# Tuning a minibinder against aq_1421

A tryptophan stands out on the helical face of aq_1421, a putative sulfur carrier protein from Aquifex aeolicus. It shares the binding site with aliphatic side chains, two histidines and a charged patch.

Target sequence: MENVKEDRTLDLSGLSCPLPVVMTSETMRKMEEGQVLKVISTDPGFERDIWSWAKQSGNILLKVEKEDGKTIAYIKKASEAHEPSLWYWIKFHSLGVKLHIRQFCIQINPFVKKPTHFITFSAISEGTRAEKELKKLGEKDAVLIPIPDEIDPRCGVVLAVHGEKKAREIYEKLKDMDIAVEAIYEKKGKEYERVYP

Starting 78-residue minibinder: MSEEEIIVEILRILKRIDPKLYREVFTSIFLIHLAEARDRGDPTDEDLLEQIELLRNGDSTDELIERFYRFFEKIRRR

Computed backbone of the complex, before any changes:
Amino acid sequence: MENVKEDRTLDLSGLSCPLPVVMTSETMRKMEEGQVLKVISTDPGFERDIWSWAKQSGNILLKVEKEDGKTIAYIKKASEAHEPSLWYWIKFHSLGVKLHIRQFCIQINPFVKKPTHFITFSAISEGTRAEKELKKLGEKDAVLIPIPDEIDPRCGVVLAVHGEKKAREIYEKLKDMDIAVEAIYEKKGKEYERVYP
Amino acid sequence: MSEEEIIVEILRILKRIDPKLYREVFTSIFLIHLAEARDRGDPTDEDLLEQIELLRNGDSTDELIERFYRFFEKIRRR
């Protein structure tokens, strides 16, 4: 059945992560069981984020459409849904702000060597876990920063490292610790190239 | 100069030098105040939707900042 009838429409076009999911979550909190919310977003990470939110909250993601740079999701309010609090979203967002400030400070400081290699993760939580574990091991060359848009326009994090040898060592160490690393990218001018694996 | 006036000036400067970070900081301020209001039983859904429109229609920095501060003063007094 491709025809879904919504009870409410929420247009969140132009808003960036985490706001499309936050506003969806807050709207769904007030909806009655069985009601369907149509959400429109232009954020490139919305499809991934709304899937994760639906799973976490117990609400039912009926359909996701993509049209003219928009992602349209239809979500049905479940009987025992539990939407995350705003404080959960504040904690999530605050990490992103902190990492962006860190990256800004690295970029403007002429006395700091710029990182050359970037380790990606399957989820932000894997990246924060990686930084924590590496600090326990005394690793000083790996810093967590926001994922560059050129690698992935969605919200995410990378470990920034100096040199491919060091990046591969850290990658394999994290993999041995069952941390879900994905790839290593090398910055070449303004572009990023996947170099491992 | 009041704390609010200092914050407004910082936001103006930030919008000029790093617009992405500006939106992230503005979003943080919005979410914190909204969460505090929700913990007190404020705001209503109407107030929330009004703020979504304000965030989307931020073509004029000065006007957006002024409306944002008025909104949070309204919430804080509840």
């Amino acid at each position: 059945m491709e025809n879904v009838k919504e009870d409410r429409t929420l247009d969140l076009s132009g808003l960036s992560c985490p706001l499309p999911v936050v506003m969806t979550s807050e709207t769904m909190r007030k909806m009655e069981e069985g009601q369907v919310l149509k959400v429109i977003s232009t954020d490139p990470g919305f499809e991934r984020d709304i899937w994760s939110w639906a799973k976490q909250s117990g609400n039912i993601l009926l359909k996701v459409e993509k049209e003219d740079g928009k992602t349209i999701a239809y979500i049905k309010k479940a009987s025992e849904a539990h939407e995350p609090s705003l404080w959960y979203w504040i904690k999530f967002h605050s990490l992103g702000v902190k990492l962006h400030i860190r990256q800004f400070c690295i970029q403007i400081n002429p006395f700091v060597k710029k990182p050359t290699h970037f380790i990606t993760f399957s989820a932000i939580s894997e990246g924060t876990r990686a930084e924590k574990e590496l600090k326990k091991l005394g690793e000083k060359d790996a810093v967590l920063i926001p994922i560059p848009d050129e690698i992935d326009p969605r919200c995410g994090v990378v470990l920034a490292v100096h040199g491919e040898k060091k990046a591969r060592e850290i990658y394999e160490k994290l993999k041995d610790m069952d941390i879900a690393v994905e790839a290593i990218y090398e910055k070449k001018g303004k572009e990023y190239e996947r170099v491992y694996p | 100069m009041s704390e609010e006036e200092i914050i407004v000036e910082i936001l103006r400067i930030l919008k000029r030098i790093d617009p992405k970070l500006y939106r992230e900081v503005f979003t943080s301020i919005f979410l914190i105040h909204l969460a505090e209001a929700r913990d007190r039983g404020d705001p209503t859904d109407e107030d929330l939707l009004e703020q979504i429109e304000l965030l989307r229609n931020g073509d004029s920095t000065d006007e957006l900042i002024e409306r944002f501060y008025r909104f949070f003063e309204k919430i804080r007094r509840r």

All structures and effects here come from computational prediction, and none is measured.

The binder's helix 2 initially makes most of the contacts, running from target His100 past His93 to Leu86 and Trp87. Helix 3 reaches target Met23 and the backbone around Ser13. Each trial modifies the parent sequence, meaning the best design so far.

## Trial 1: A35V

The model predicts greatly impaired binding for A35V. In helix 2, binder Ala35 sits against target Leu86 and Trp87, whereas the valine variant cannot be placed reliably. A branched side chain probably crowds this spot, and valine also suits helices less well. Alanine stays.

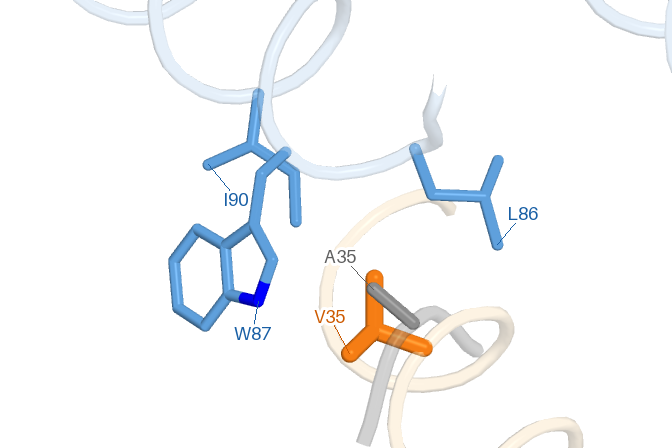
A35V, with the old side chain gray, the new one orange, and target Leu86, Trp87 and Ile90 blue. Dashes in these pictures mark polar contacts in a single prediction; a bond that most other predictions lack is treated as absent in the text.

## Trial 2: F26R, G58K, L64E

Bearing F26R, G58K and L64E, the binder is predicted to bind more strongly. Its loop residue Lys58 only grazes target Gly14, and positions 26 and 64 have no stable partner before or after. Elsewhere, binder Asp42 gains a salt bridge to target Arg29, so the benefit may be indirect. All three carry forward, with no way to divide the credit.

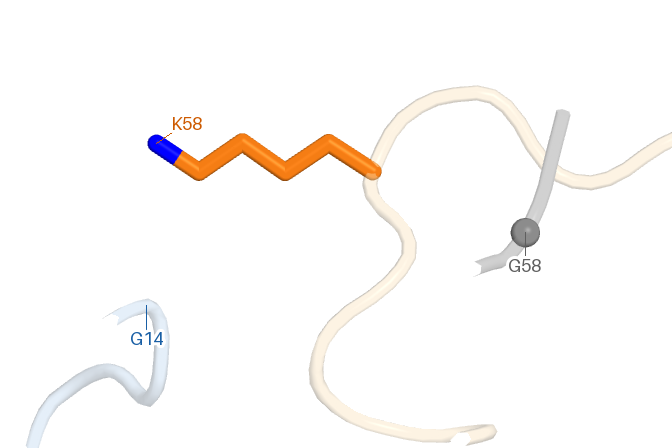
G58K near target Gly14, with the old binder overlaid on the new pose.

## Trial 3: D18P, Y22F, L34Y

For the D18P, Y22F and L34Y variant, predicted affinity falls sharply. Binder Pro18, in the loop before helix 2, touches target Phe104 but gives up aspartate's hydrogen bond to His100. Binder Tyr34 adds a hydrogen bond to target Glu26, and position 22 remains off the interface. The cause is not isolated, and the set is dropped.

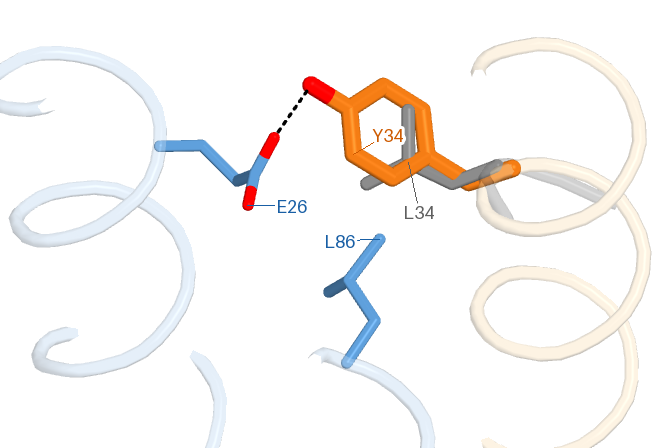
L34Y beside target Glu26 and Leu86.

## Trial 4: Y22M, E24K, S28G, L49E

With Y22M, E24K, S28G and L49E, modelled binding improves slightly. Binder Lys24 keeps the backbone hydrogen bond to target His93 but loses glutamate's hydrogen bond to His100. Binder position 28 still only brushes target His93, while 22 and 49 make no lasting contact. These contacts do not explain the gain. All four join the parent sequence.

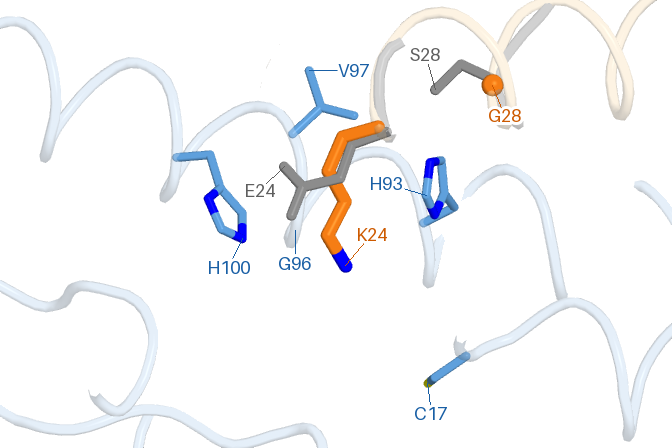
E24K and S28G near target His93, Val97 and His100.

## Trial 5: L31Y, L34V, R56Y

The predicted outcome for L31Y, L34V and R56Y is a large loss of affinity. In the parent sequence, Leu31 touches target Val22, Ile90 and His93, Leu34 meets target Leu86, and Arg56 hydrogen-bonds to the target backbone at Asp11 and Ser13. The variant has no dependable binding geometry and is discarded. Crowding at 31, reduced reach at 34 or lost donors at 56 could each contribute.

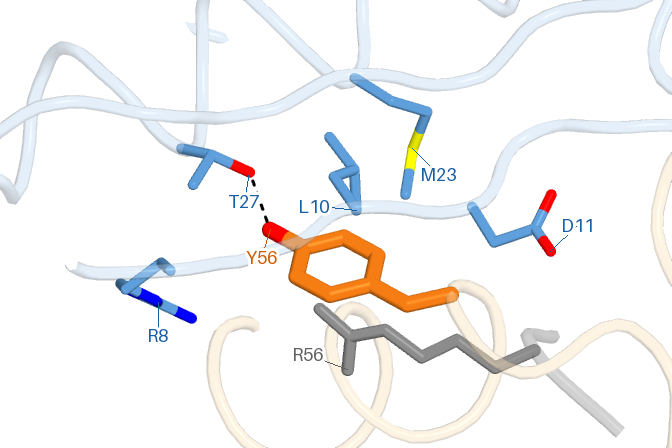
R56Y with target Arg8, Asp11 and Met23, the old binder overlaid on the new pose.

## Trial 6: K24E

Model output for K24E shows essentially unaltered binding. Binder Glu24 loses lysine's contact with target His100 but retains the backbone hydrogen bond to His93, suggesting that charge matters little here. Lysine stays.

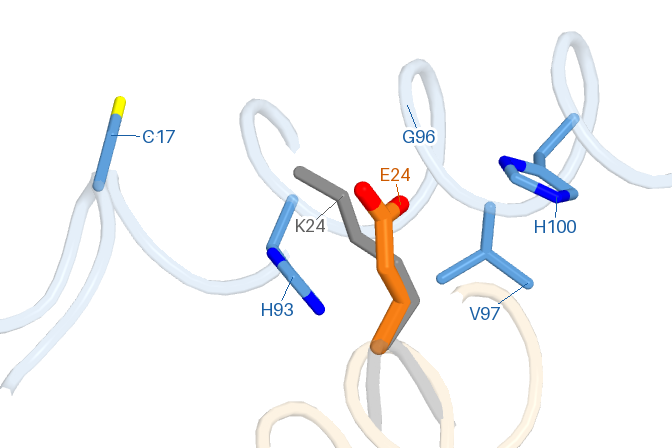
K24E beside target His93 and His100.

## Trial 7: L55Q

Bearing L55Q, the binder is expected to bind less strongly. Both side chains reach target Leu19 from helix 3, but a polar amide is presumably a poorer partner for that hydrocarbon. Neighbouring binder Arg56 also loses contact with target Leu15. Leucine is retained.

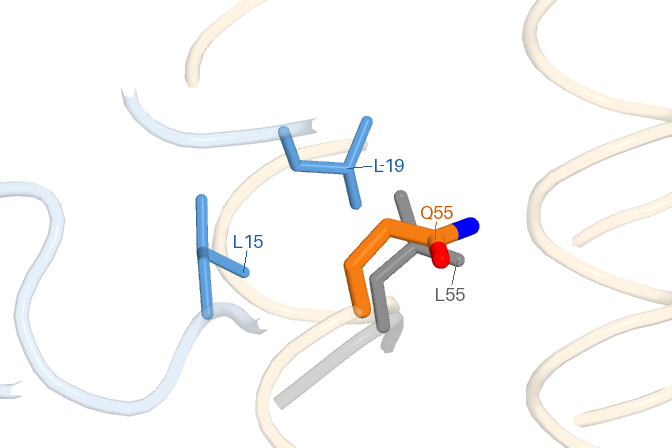
L55Q near target Leu15 and Leu19.

## Trial 8: K24E, R26L, I32Y

For the K24E, R26L and I32Y variant, computed affinity falls far below that of the parent sequence. Binder Tyr32 touches target Ile90 as isoleucine does, but binder Ala35 loses target Trp87. Since K24E alone is neutral, suspicion falls on the bulky ring or on Leu26, although position 26 has no steady target partner. None is kept.

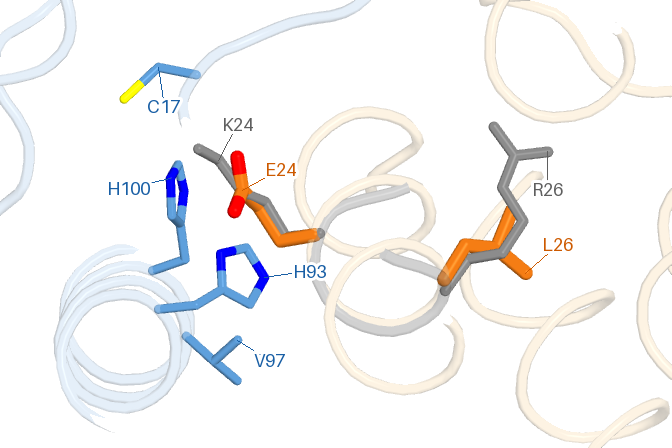
K24E and R26L with target Cys17, His93 and His100.

## Trial 9: S60P

With S60P, predicted binding improves. Neither residue at this binder loop position holds on to the target, so contacts offer no explanation. Proline restricts the backbone and may steady the loop following helix 3. It enters the parent sequence.

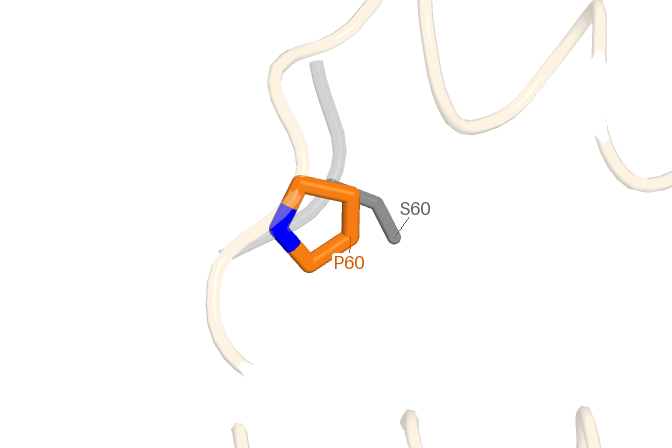
S60P, with no target residue close enough to draw.

## Trial 10: K24E, T27S, Q51A

The prediction for K24E, T27S and Q51A is no appreciable change in affinity. Binder Ser27, a methyl group smaller than threonine, keeps target Leu19 but loses His93. Binder Glu24 adds a hydrogen bond to target His100, and position 51 remains uninvolved. Gains and losses may cancel, and the parent sequence stands.

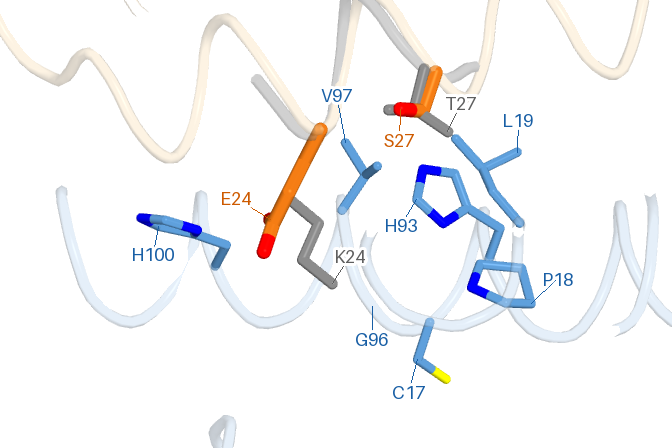
K24E and T27S near target Leu19, His93 and His100.

## Trial 11: K24E, T27Q, K74R

The model gives impaired binding for K24E, T27Q and K74R. Binder Gln27 adds a hydrogen bond to the backbone of target Cys17, yet binder Leu55 loses target Leu19. Binder Glu24 keeps only its backbone bond, and position 74 is off the interface. The longer glutamine is a plausible but unproven cause. The set is rejected.

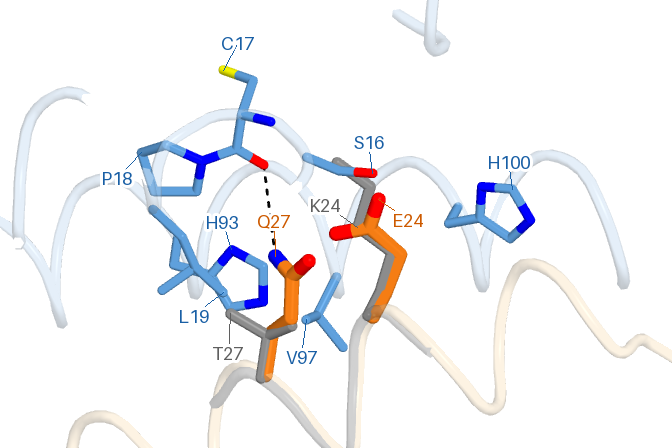
T27Q and K24E with target Cys17, Leu19 and His93.

## Trial 12: K24D

Bearing the K24D substitution, the binder has about the same predicted binding strength. Its Asp24 hydrogen-bonds to target His100 and preserves the backbone bond to His93. Farther along, binder Asp42 gains a salt bridge to target Lys30 while binder Arg38 loses one to target Glu26, possibly an even trade. Lysine remains.

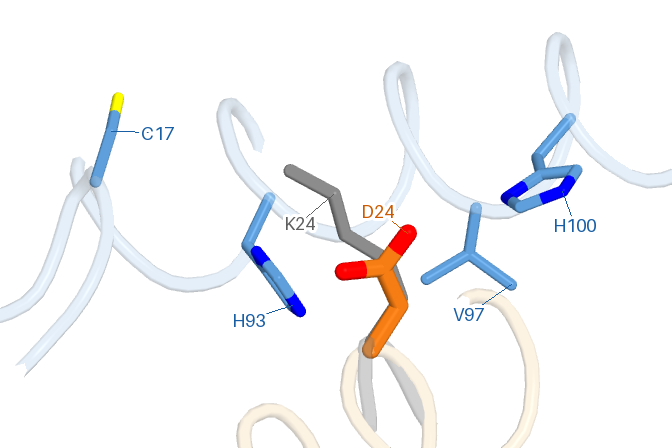
K24D beside target His93 and His100.

## Trial 13: I17R, K24S, G41H, R77N

For the I17R, K24S, G41H and R77N variant, modelled affinity stays roughly level. Binder Arg17 takes over isoleucine's contact with target Phe104, perhaps using its aliphatic stem. Binder Ser24 retains just the backbone bond to target His93, and positions 41 and 77 remain without stable partners. Nothing carries forward.

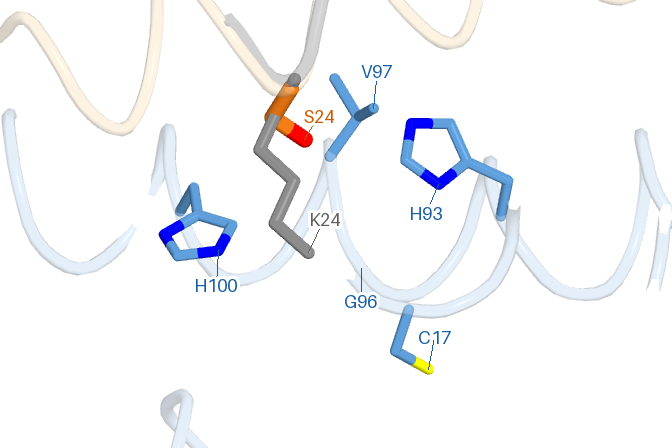
K24S near target His93 and His100.

## Trial 14: K24E, T27S, G28S, K74R

With K24E, T27S, G28S and K74R, predicted binding holds about steady. Binder Ser27 keeps both of threonine's partners, while Glu24 and Ser28 add hydrogen bonds to target His100 and His93, respectively, without net benefit. The parent sequence is unchanged. Tolerance of K24E and the noncontacting K74R here strengthens the case against glutamine in trial 11.

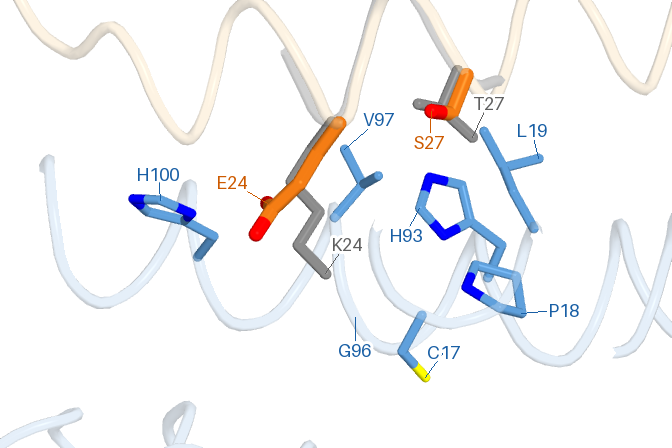
K24E and T27S with target Leu19, His93 and His100.

## Trial 15: T27Y

T27Y brings a predicted loss of affinity. The tyrosine keeps target Leu19 and His93 and adds a hydrogen bond to the backbone of Ser16. However, binder Ile17 loses target Phe104, and binder Lys20 and Leu21 no longer rest against target His100. The ring may lever that end of the binder away, so threonine stays.

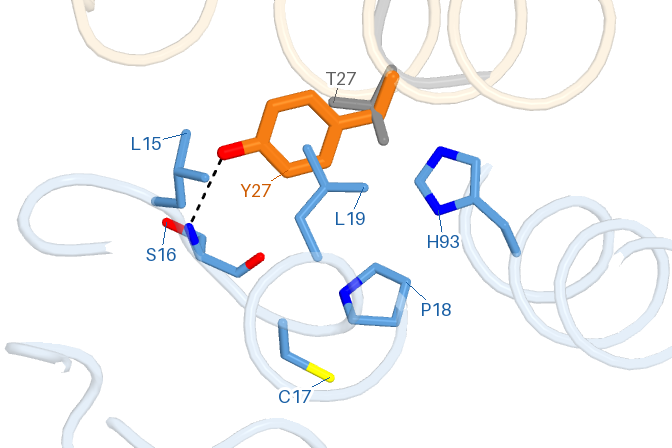
T27Y beside target Ser16, Leu19 and His93.

## Trial 16: K24E, T27Q, P43Y, R56K

Model output for K24E, T27Q, P43Y and R56K indicates impaired binding. Binder Gln27 again reaches target Cys17, and Tyr43 loses proline's faint contact with target Lys30. Binder Lys56 still touches target Leu15 but lacks arginine's hydrogen bonds to the target backbone. Either position 27 or 56 could account for the decline, and the set is dropped.

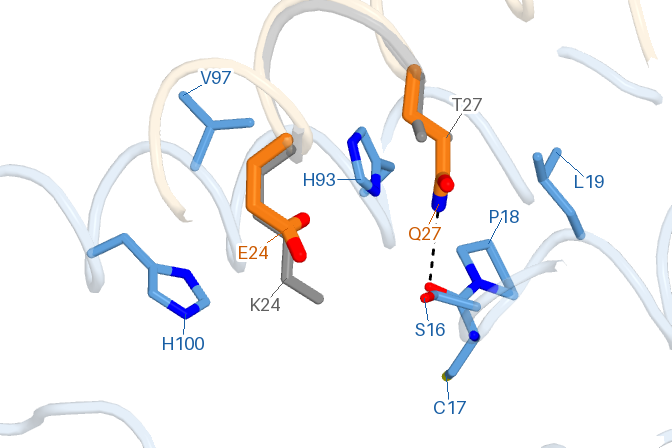
T27Q and K24E near target Cys17, Leu19 and His93.

## Trial 17: L34Y

Bearing L34Y alone, the binder is predicted to bind slightly more strongly. Its Tyr34 preserves leucine's contact with target Leu86 and hydrogen-bonds to Glu26, though binder Leu31 loses target Ile90. A hydroxyl-tipped ring seems suited to this border between nonpolar and charged surface, and it is kept. Trial 3's loss therefore probably involves D18P or Y22F, although the parent sequence differs.

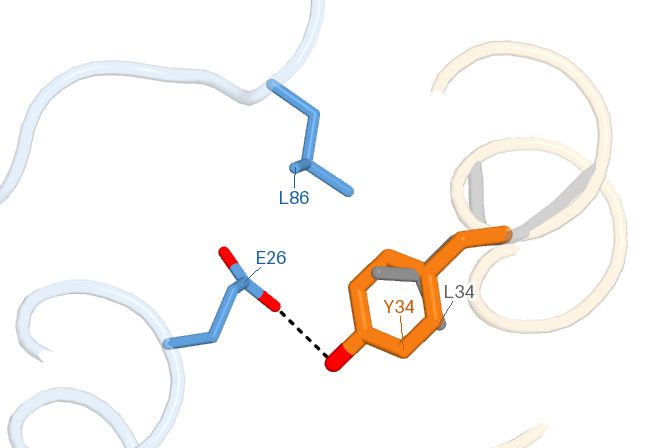
L34Y with target Glu26 and Leu86.

## Trial 18: D39E

The predicted outcome for D39E is essentially no change in affinity. Neither acid engages the target consistently from this end of helix 2. Binder Lys58 gains hydrogen bonds to target Gly14 and Ser16, without evident benefit. Aspartate stays.

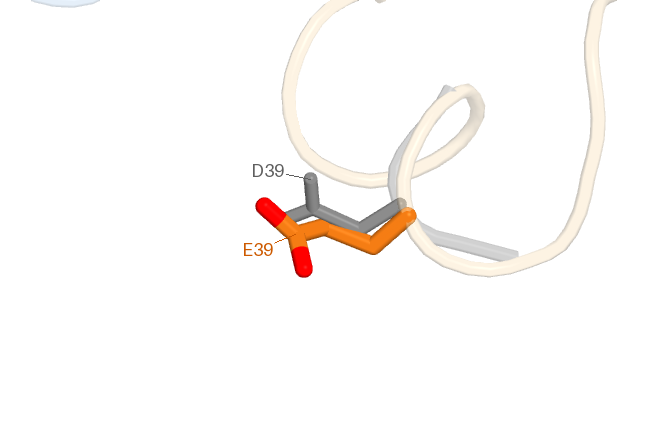
D39E, with no target residue near enough to show.

## What the target wants from a binder

The best design comes from trial 17 and carries Y22M, E24K, F26R, S28G, L34Y, L49E, G58K, S60P and L64E. Its interface is confidently modelled, and its predicted binding is far better than the starting design's.

Final sequence: MSEEEIIVEILRILKRIDPKLMRKVRTGIFLIHYAEARDRGDPTDEDLEEQIELLRNKDPTDEEIERFYRFFEKIRRR

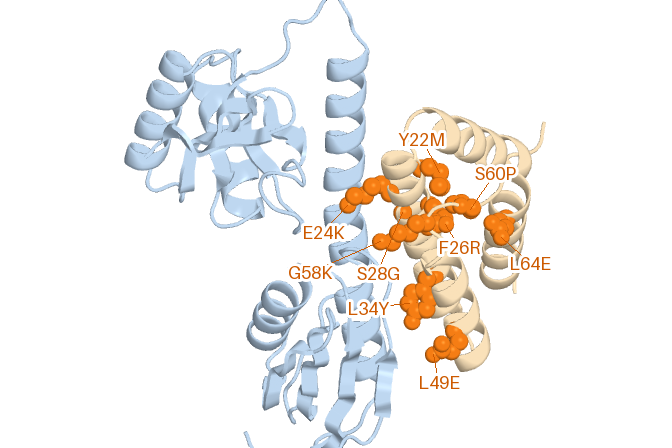
The final complex, with the target pale blue, the binder pale orange and substituted side chains as orange spheres.

The predictions favor a largely nonpolar helix 2 face, with binder Leu21, Phe30, Leu31 and Ile32 against the target. Along it, they prefer small threonine or serine at 27 beside target Leu19, alanine at 35 against target Leu86 and Trp87, and, slightly, tyrosine at 34 reaching target Glu26. Position 24 bonds through the backbone and accepts varied polar side chains.

On helix 3, they favor leucine at 55 against target Leu19 and probably arginine at 56 for the target backbone. Binder Arg38, Asp42 and Asp45 complement target Glu26, Arg29 and Lys30, while proline at 60 appears to help indirectly.

The predictions argue against valine at 35, glutamine at 55 and larger side chains at 27, even when those offer an extra hydrogen bond.